The target is the FAD-linked sulfhydryl oxidase of African swine fever virus, an enzyme that makes disulfide bonds. The site is a mostly helical surface with adjoining loops, and the binder is a nanobody.

Target sequence: MLHWGPKFWRALHLYAIFFSDAPNWKEKYEAIQWILNFIESLPCTMCRHHAFSYLTKNPLTLNNSEDFQYWTFAFHNNVNKRLNKKIISWSEYKNIYEQSILKTIEYGKTDFIGAWSSL

Starting nanobody: QVQLQESGGGLVQAGGSLRLSCAASGYTGSIKFTAWYRQAPGKEREFVAAILRSGATRYADSVKGRFTISRDNAKNTVYLQMNSLKPEDTAVYYCAAMSNLEVPGDGYWGQGTQVTVSS

The two are predicted to dock like this:
Amino acid sequence: MLHWGPKFWRALHLYAIFFSDAPNWKEKYEAIQWILNFIESLPCTMCRHHAFSYLTKNPLTLNNSEDFQYWTFAFHNNVNKRLNKKIISWSEYKNIYEQSILKTIEYGKTDFIGAWSSL
Amino acid sequence: QVQLQESGGGLVQAGGSLRLSCAASGYTGSIKFTAWYRQAPGKEREFVAAILRSGATRYADSVKGRFTISRDNAKNTVYLQMNSLKPEDTAVYYCAAMSNLEVPGDGYWGQGTQVTVSS
């Protein structure tokens, strides 16, 4: 029950990866709201409580996409540590998600394929 | 608003080389990745190569080792160097620039450039 599932993590990390590299105030506000809604959508009360506690102690870093990605990476590692799961390095994180994006572009397992098919 | 202008297509003999360019103008800071696709007569459009803003790349198996995708950040231009060309590479080549993987139809496309490889 305490595992958030790969789809929740994928959504979080992709949101940060596609966040603006030079965000304005509105984009930062929208990211804050998105994160609050993301936490509220977690499947268990204990999971939501721990995520809100983490956010309170570790404010979002929204100066650019890389800062936001680092926040999501650190959050994911914090959860995994609490669950006695493997934690990863920043370089491992970057490699995993870059390769996932590139494979999605080639094989079309995401909304990217939807965009192509609508042309 | 991003505008893409493709160039570098033409007629070449088998074994030859061509270099395609995809020049971007407008709000280019929003681009997270650029990809090349191609479409031969009677076939569906297929992936050729992609490059992320970070510089990470991926190639279709059919072009790996012969084609190289690269970018010149100063010129906002992505290149496709095509070596050892085969008649099977004959197609219209399209570049696409994307700012968001999760929003269908948000991508920008060039009008295509014809590559014809004669035997």

All structures and outcomes here are computed from models of the interface, not measured. Numbering runs sequentially along each chain, without an antibody scheme, and residues belong to the nanobody unless marked as the target's.

At the start, F33 and L101 rest against target F18, while F33, F47 and A50 gather around target I105. K32 and R53 form salt bridges with target D21. L52 lies against target E98 and L102, and R58 pairs with target E106. Each mutant is built from, and compared with, the best design so far, called the parent.

## Mutant 1: Acids in CDR3

Are E102->D, P104->E and G105->E together positive, negative or null for predicted affinity?

Result: Null, most likely. Shortening E102 gives up a faint contact with target R10 and L14, E104 only grazes target G108, and position 105 still has no steady partner. The parent stays.

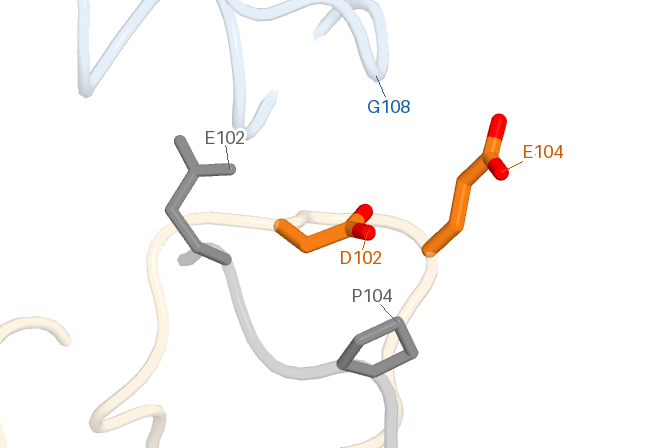
E102->D and P104->E near target G108, with the parent overlaid on the new pose, old side chains in gray, new ones in orange and target residues in blue. Only one of the repeated predictions is pictured each time, with dashes for its possible hydrogen bonds; the text follows the consensus of the predictions, so the two can differ.

## Mutant 2: Tryptophan at 50

Is predicted binding lower or higher after A50->W and E102->K?

Result: Far lower. The mutant cannot be placed reliably on the target. A50 sits against target I105 in the parent, so tryptophan may be too bulky, although the charge reversal near target R10 could also matter.

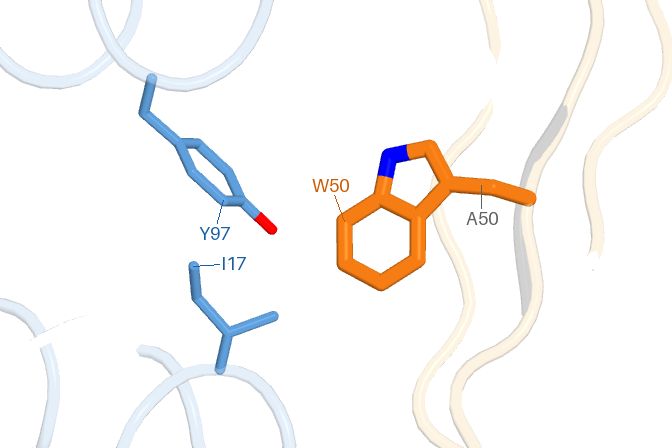
A50->W with target I17 and Y97, the parent overlaid on the new pose.

## Mutant 3: All three CDRs

Claim: S30->N, R53->K and N100->G make a better predicted binder than the parent. Agree or disagree?

Result: Agree, it is predicted to bind better. S30 has no steady partner, whereas N30 hydrogen-bonds to target S20 and the backbone of target D21. K53 keeps the salt bridge to target D21, and position 100 still skims target F18. The amide looks useful, but the pose also shifts and no change is isolated. All three enter the new parent.

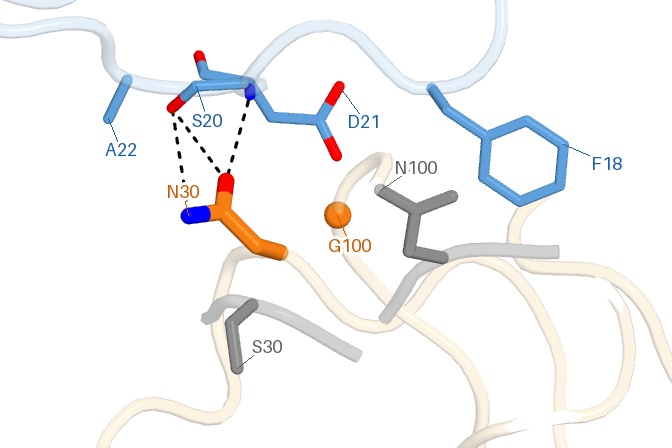
S30->N and N100->G with target F18, S20, D21 and A22.

## Mutant 4: Alanine at 29

What happens to predicted binding with G29->A, P104->E and G105->K?

Result: It likely stays put. A29 gains a backbone hydrogen bond to target D21 while N30 loses its own, possibly an even trade. Neither new charge engages the target.

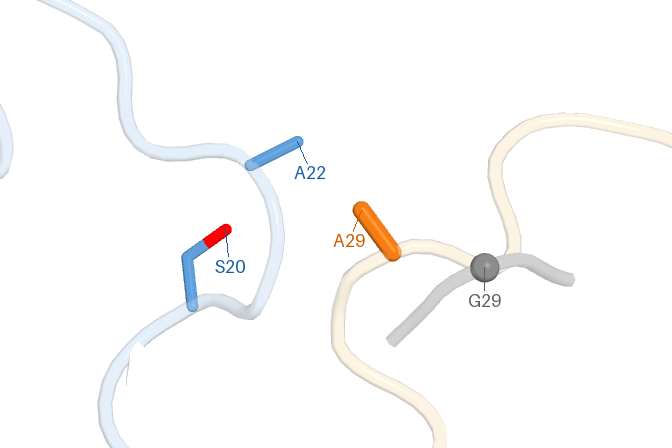
G29->A beside target S20 and A22.

## Mutant 5: Positions 33 and 52

Are F33->V and L52->N positive, negative or null for predicted affinity?

Result: Strongly negative, most likely. No dependable pose emerges. In the parent, F33 touches target I105 and L52 touches target E98 and L102, so shrinking one and making the other polar may remove too much nonpolar surface.

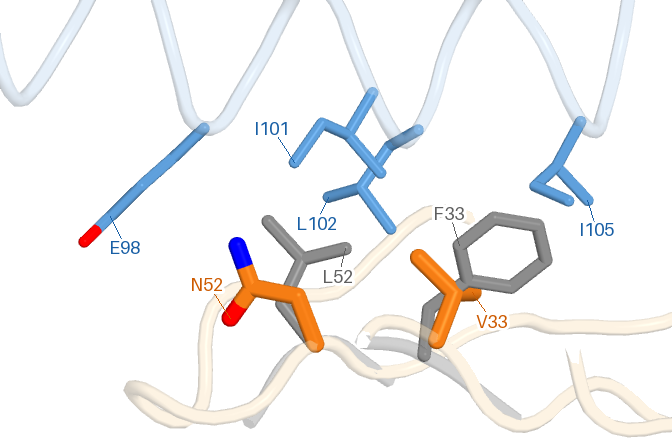
F33->V and L52->N with target E98, I101, L102 and I105.

## Mutant 6: Two reversions and an acid

Is predicted binding lower or higher after N30->S, K53->R and P104->D?

Result: Lower. Serine still touches target S20 but loses asparagine's hydrogen bonds. R53 keeps the bridge to target D21, and D104 finds no partner. The missing bonds are one possible cause, though the changes cannot be separated.

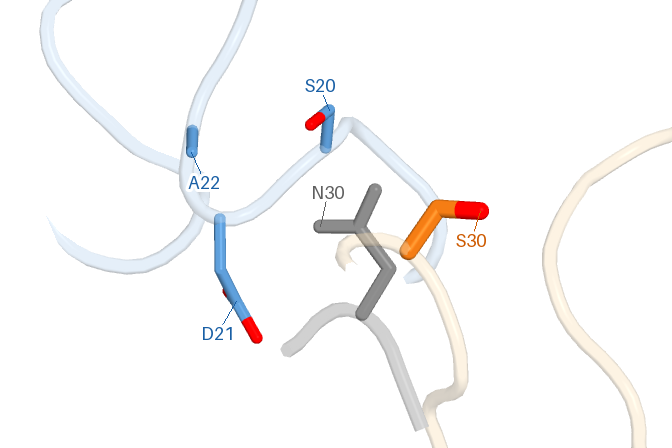
N30->S beside target S20, D21 and A22.

## Mutant 7: Trimming 30 and 98

Claim: N30->G, M98->A and G105->K improve predicted binding. Agree or disagree?

Result: Disagree; it's about equal. Glycine gives up N30's hydrogen bonds, and positions 98 and 105 remain unengaged. The nanobody shifts, bringing A56 against target E98 and L101 against target T104 and F112, which may compensate.

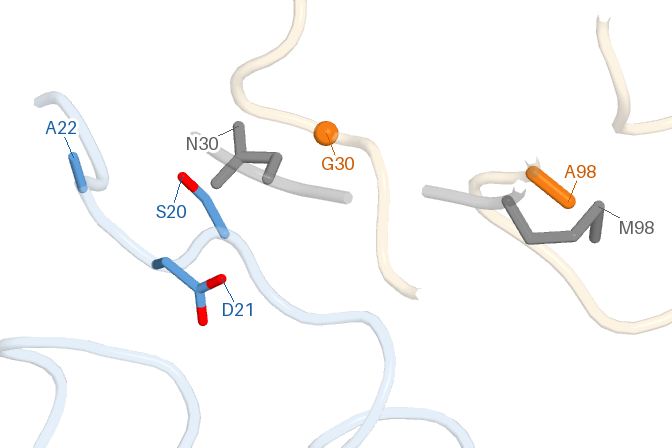
N30->G and M98->A with target S20, D21 and A22.

## Mutant 8: Positions 33 and 58

What happens to predicted binding with F33->V and R58->N?

Result: It likely stays put. In a shifted pose, valine still reaches target I105. N58 swaps the salt bridge with target E106 for a hydrogen bond and lets go of target K103. The changes could both be neutral, or they could cancel.

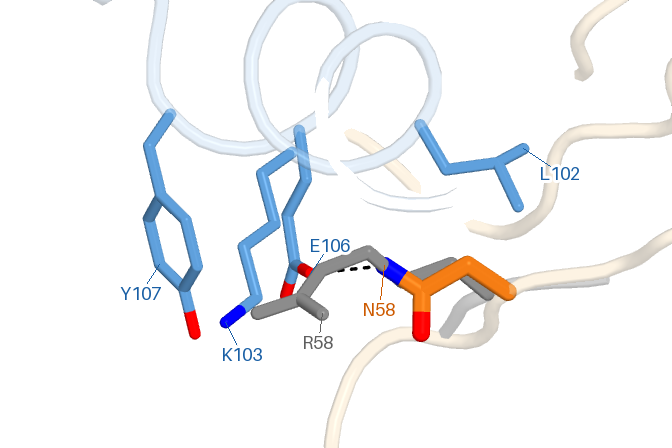
R58->N with target L102, K103, E106 and Y107.

## Mutant 9: Positions 30 and 100

Are N30->K and G100->I positive, negative or null for predicted affinity?

Result: Probably negative, with some doubt. K30 trades the hydrogen bonds to target S20 and D21 for a salt bridge with target E27. As the pose shifts, I100 settles against target F18 and T104 while L101 leaves target F18, suggesting that isoleucine displaces its neighbor.

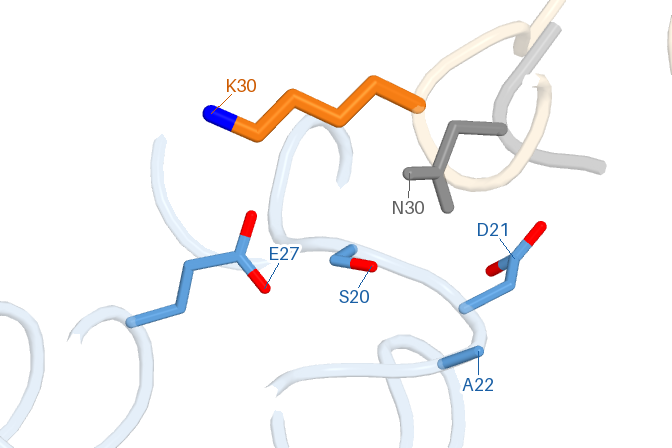
N30->K with target S20, D21, A22 and E27.

## Mutant 10: Tyrosine at 58

Is predicted binding lower or higher after R58->Y and G100->V?

Result: Far lower. The pose is too uncertain to interpret. Tyrosine cannot reproduce arginine's salt bridge with target E106, and valine may restrict CDR3 where glycine lets it bend, so either could be responsible.

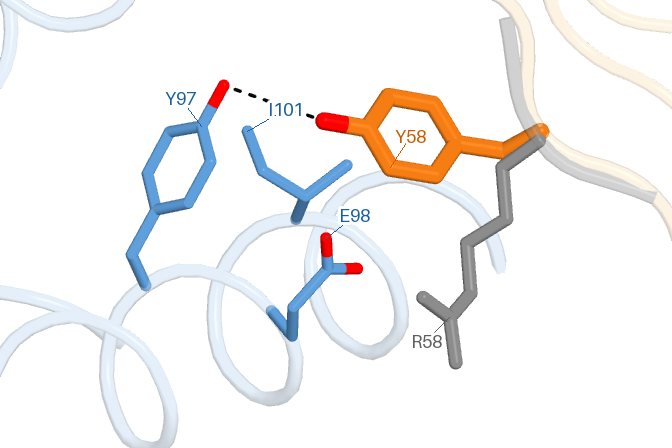
R58->Y with target Y97, E98 and I101, the parent overlaid on the new pose.

## Mutant 11: Larger nonpolar side chains

Claim: A50->M and L101->F make a better predicted binder. Agree or disagree?

Result: Disagree; it is expected to bind far worse. In the parent, A50 meets target I105 and L101 meets target Y15 and F18. The mutant has no trustworthy pose, perhaps because extra bulk crowds these contacts, as suspected for tryptophan at 50.

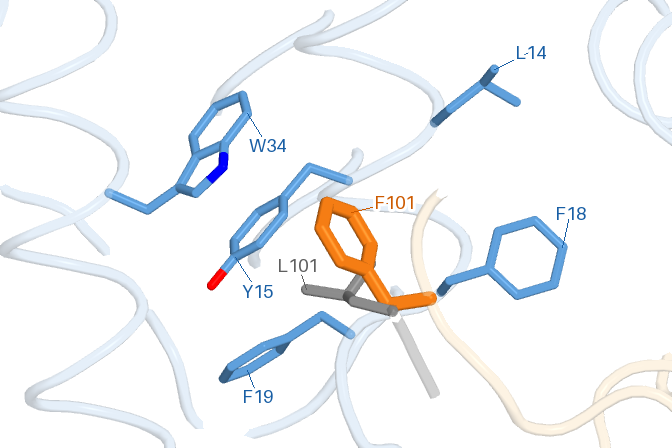
L101->F with target L14, Y15, F18, F19 and W34.

## Mutant 12: Replacing two glycines

What happens to predicted binding with G29->V and G100->K?

Result: It likely goes up. The local contacts don't explain why, since position 29 still only brushes target D21, and position 100 target F18. The benefit may be indirect, as A56, A96 and M98 now reach target E98, F112 and W116, respectively. Both changes carry forward.

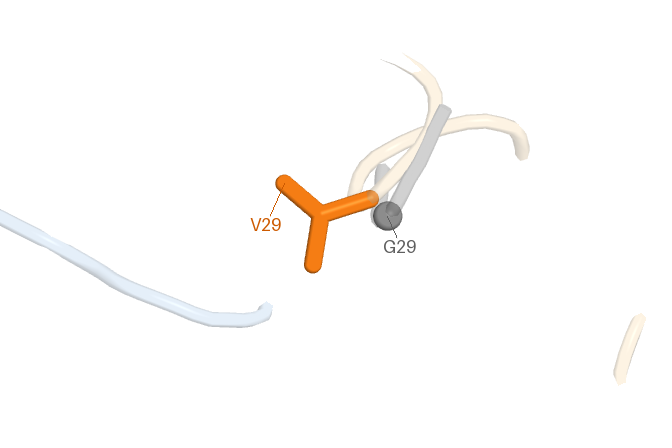
G29->V, with no target residue close enough to draw.

## Mutant 13: Positions 29 and 58

Are V29->G and R58->N positive, negative or null for predicted affinity?

Result: Negative, most likely. Position 29 grazes target D21 either way. N58 again loses the salt bridge to target E106 and the contact with target K103, a plausible cost, though N30 also parts from target S20.

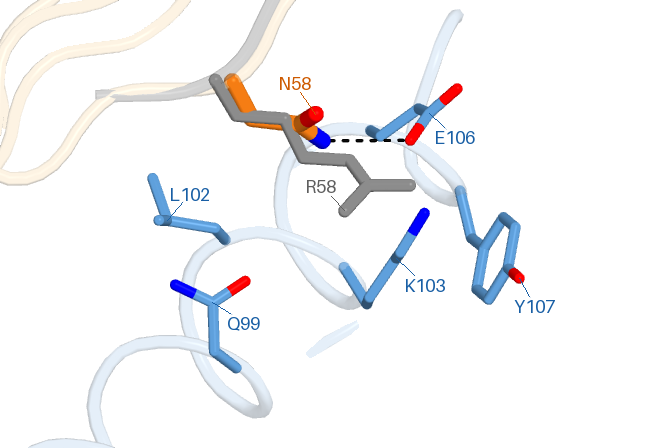
R58->N with target Q99, L102, K103, E106 and Y107.

## Mutant 14: Positions 52 and 100

Is predicted binding lower or higher after L52->N and K100->G?

Result: Lower. N52 hydrogen-bonds to target E98 but no longer covers target L102, while position 100 stays marginal. Both mutants carrying L52->N fare worse, suggesting that this spot prefers a nonpolar side chain, although neither tests it alone.

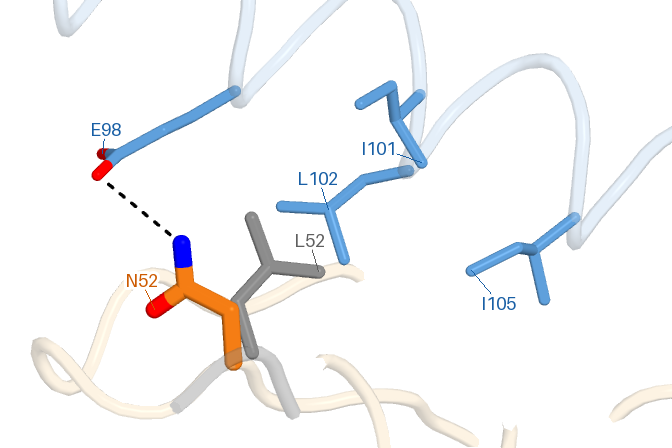
L52->N with target E98, I101, L102 and I105.

## Mutant 15: Smaller residues in CDR1

Claim: V29->G and F33->V improve predicted binding. Agree or disagree?

Result: Agree, it is predicted to bind better. Valine keeps phenylalanine's contacts with target F18, I105 and F112, and position 29 still just grazes target D21. With the partners unchanged, the reason is unclear, but the smaller side chain may fit more comfortably. This mutant becomes the parent.

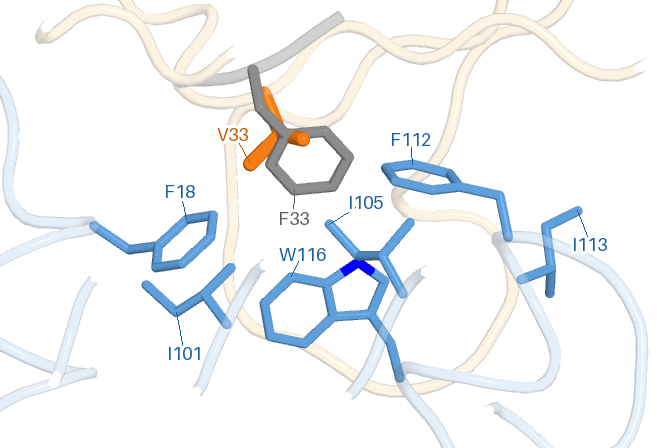
F33->V with target F18, I101, I105, F112, I113 and W116.

## Mutant 16: Reversing a charge

What happens to predicted binding with R58->D and M98->V?

Result: It likely goes down. D58 gains a salt bridge with target K103 but puts a negative charge beside target E106, arginine's former partner. V98 keeps target F112 and adds target W116, which makes the charge reversal the likelier cause.

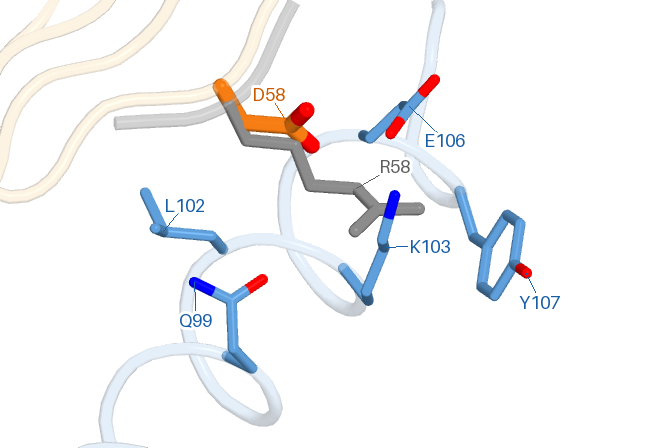
R58->D with target Q99, L102, K103, E106 and Y107.

## Mutant 17: Phenylalanine at 33

Are V33->F and G105->E positive, negative or null for predicted affinity?

Result: Strongly negative, most likely. The ring keeps target I105 but loses target F18 and F112, and N30 loses its hydrogen bond to target D21. E105 has no steady partner, so the ring may be reseating the nanobody, though the added charge could contribute.

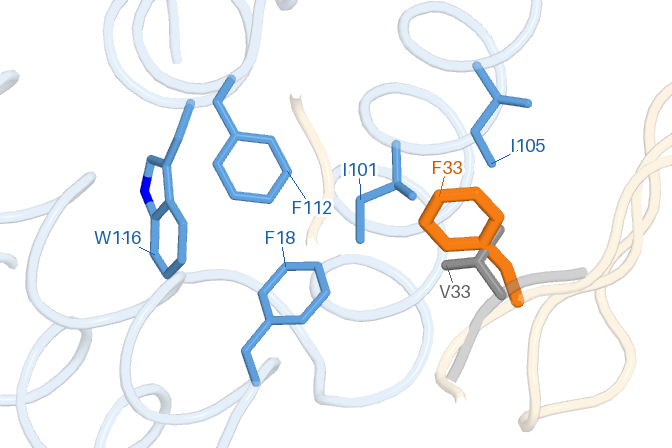
V33->F with target F18, I101, I105, F112 and W116.

## Mutant 18: Positions 30 and 98

Is predicted binding lower or higher after N30->S and M98->A?

Result: Neither; essentially the same. A98 still reaches target F112, while S30 lets go of target S20 and D21. Either those hydrogen bonds are dispensable, or new contacts from Y37 and R45 to target T110 offset them.

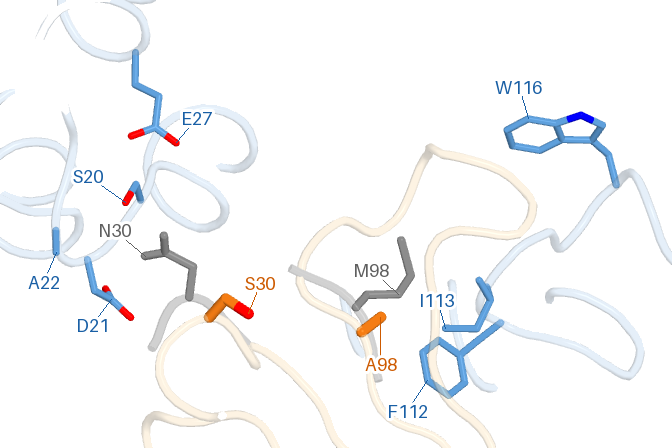
M98->A and N30->S with target residues including S20, D21, F112 and W116.

## Mutant 19: Tyrosine at 33

Claim: V33->Y and I51->E make a better predicted binder. Agree or disagree?

Result: Disagree; it is expected to bind far worse. Tyrosine keeps target I105 but loses target F18 and F112, echoing mutant 17 and suggesting a size problem. E51 loses a slight contact with target L102, and its charge could also disturb CDR2.

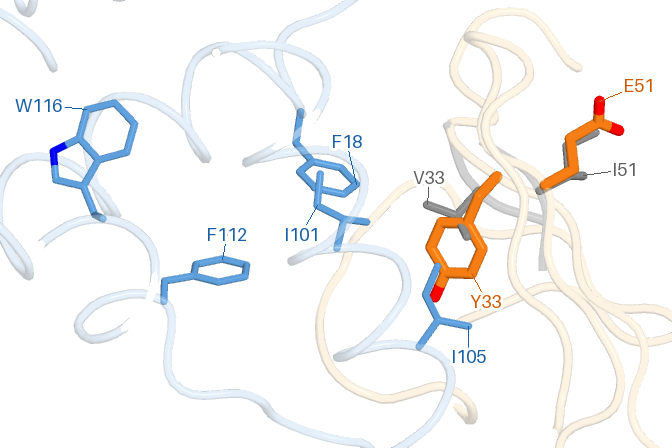
V33->Y and I51->E with target F18, I101, I105, F112 and W116.

## What this target wants

The best design is mutant 15, predicted to bind far better than the start. Its net changes are S30->N, F33->V, R53->K and N100->K.

Final nanobody: QVQLQESGGGLVQAGGSLRLSCAASGYTGNIKVTAWYRQAPGKEREFVAAILKSGATRYADSVKGRFTISRDNAKNTVYLQMNSLKPEDTAVYYCAAMSKLEVPGDGYWGQGTQVTVSS

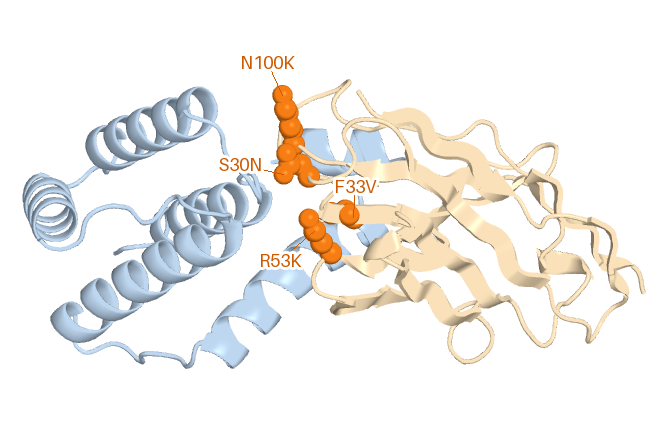
The final complex, with the target in pale blue, the nanobody in pale orange and side chains that differ from the start as orange spheres.

The predictions favor a nonpolar center built without excess bulk. V33 touches target F18, I105 and F112, while L52 covers target L102 and L101 meets target L14, F18 and W116. F47 adds contact with target I105, and A96 and M98 with target F112.

Around that center, they favor positive charges facing the target's acids: K32 and K53 at target D21, R58 at target E106, and R45 at target D111. N30 supplies hydrogen bonds but appears replaceable by smaller residues, and K100 accompanies a gain that its own contacts don't explain.

Because every mutant combines changes, the cautions are inferences. The predictions argue against bulk at 50, asparagine at 52, an acid at 58 and returning an aromatic ring to 33, and they show no benefit from adding charges at 104 or 105.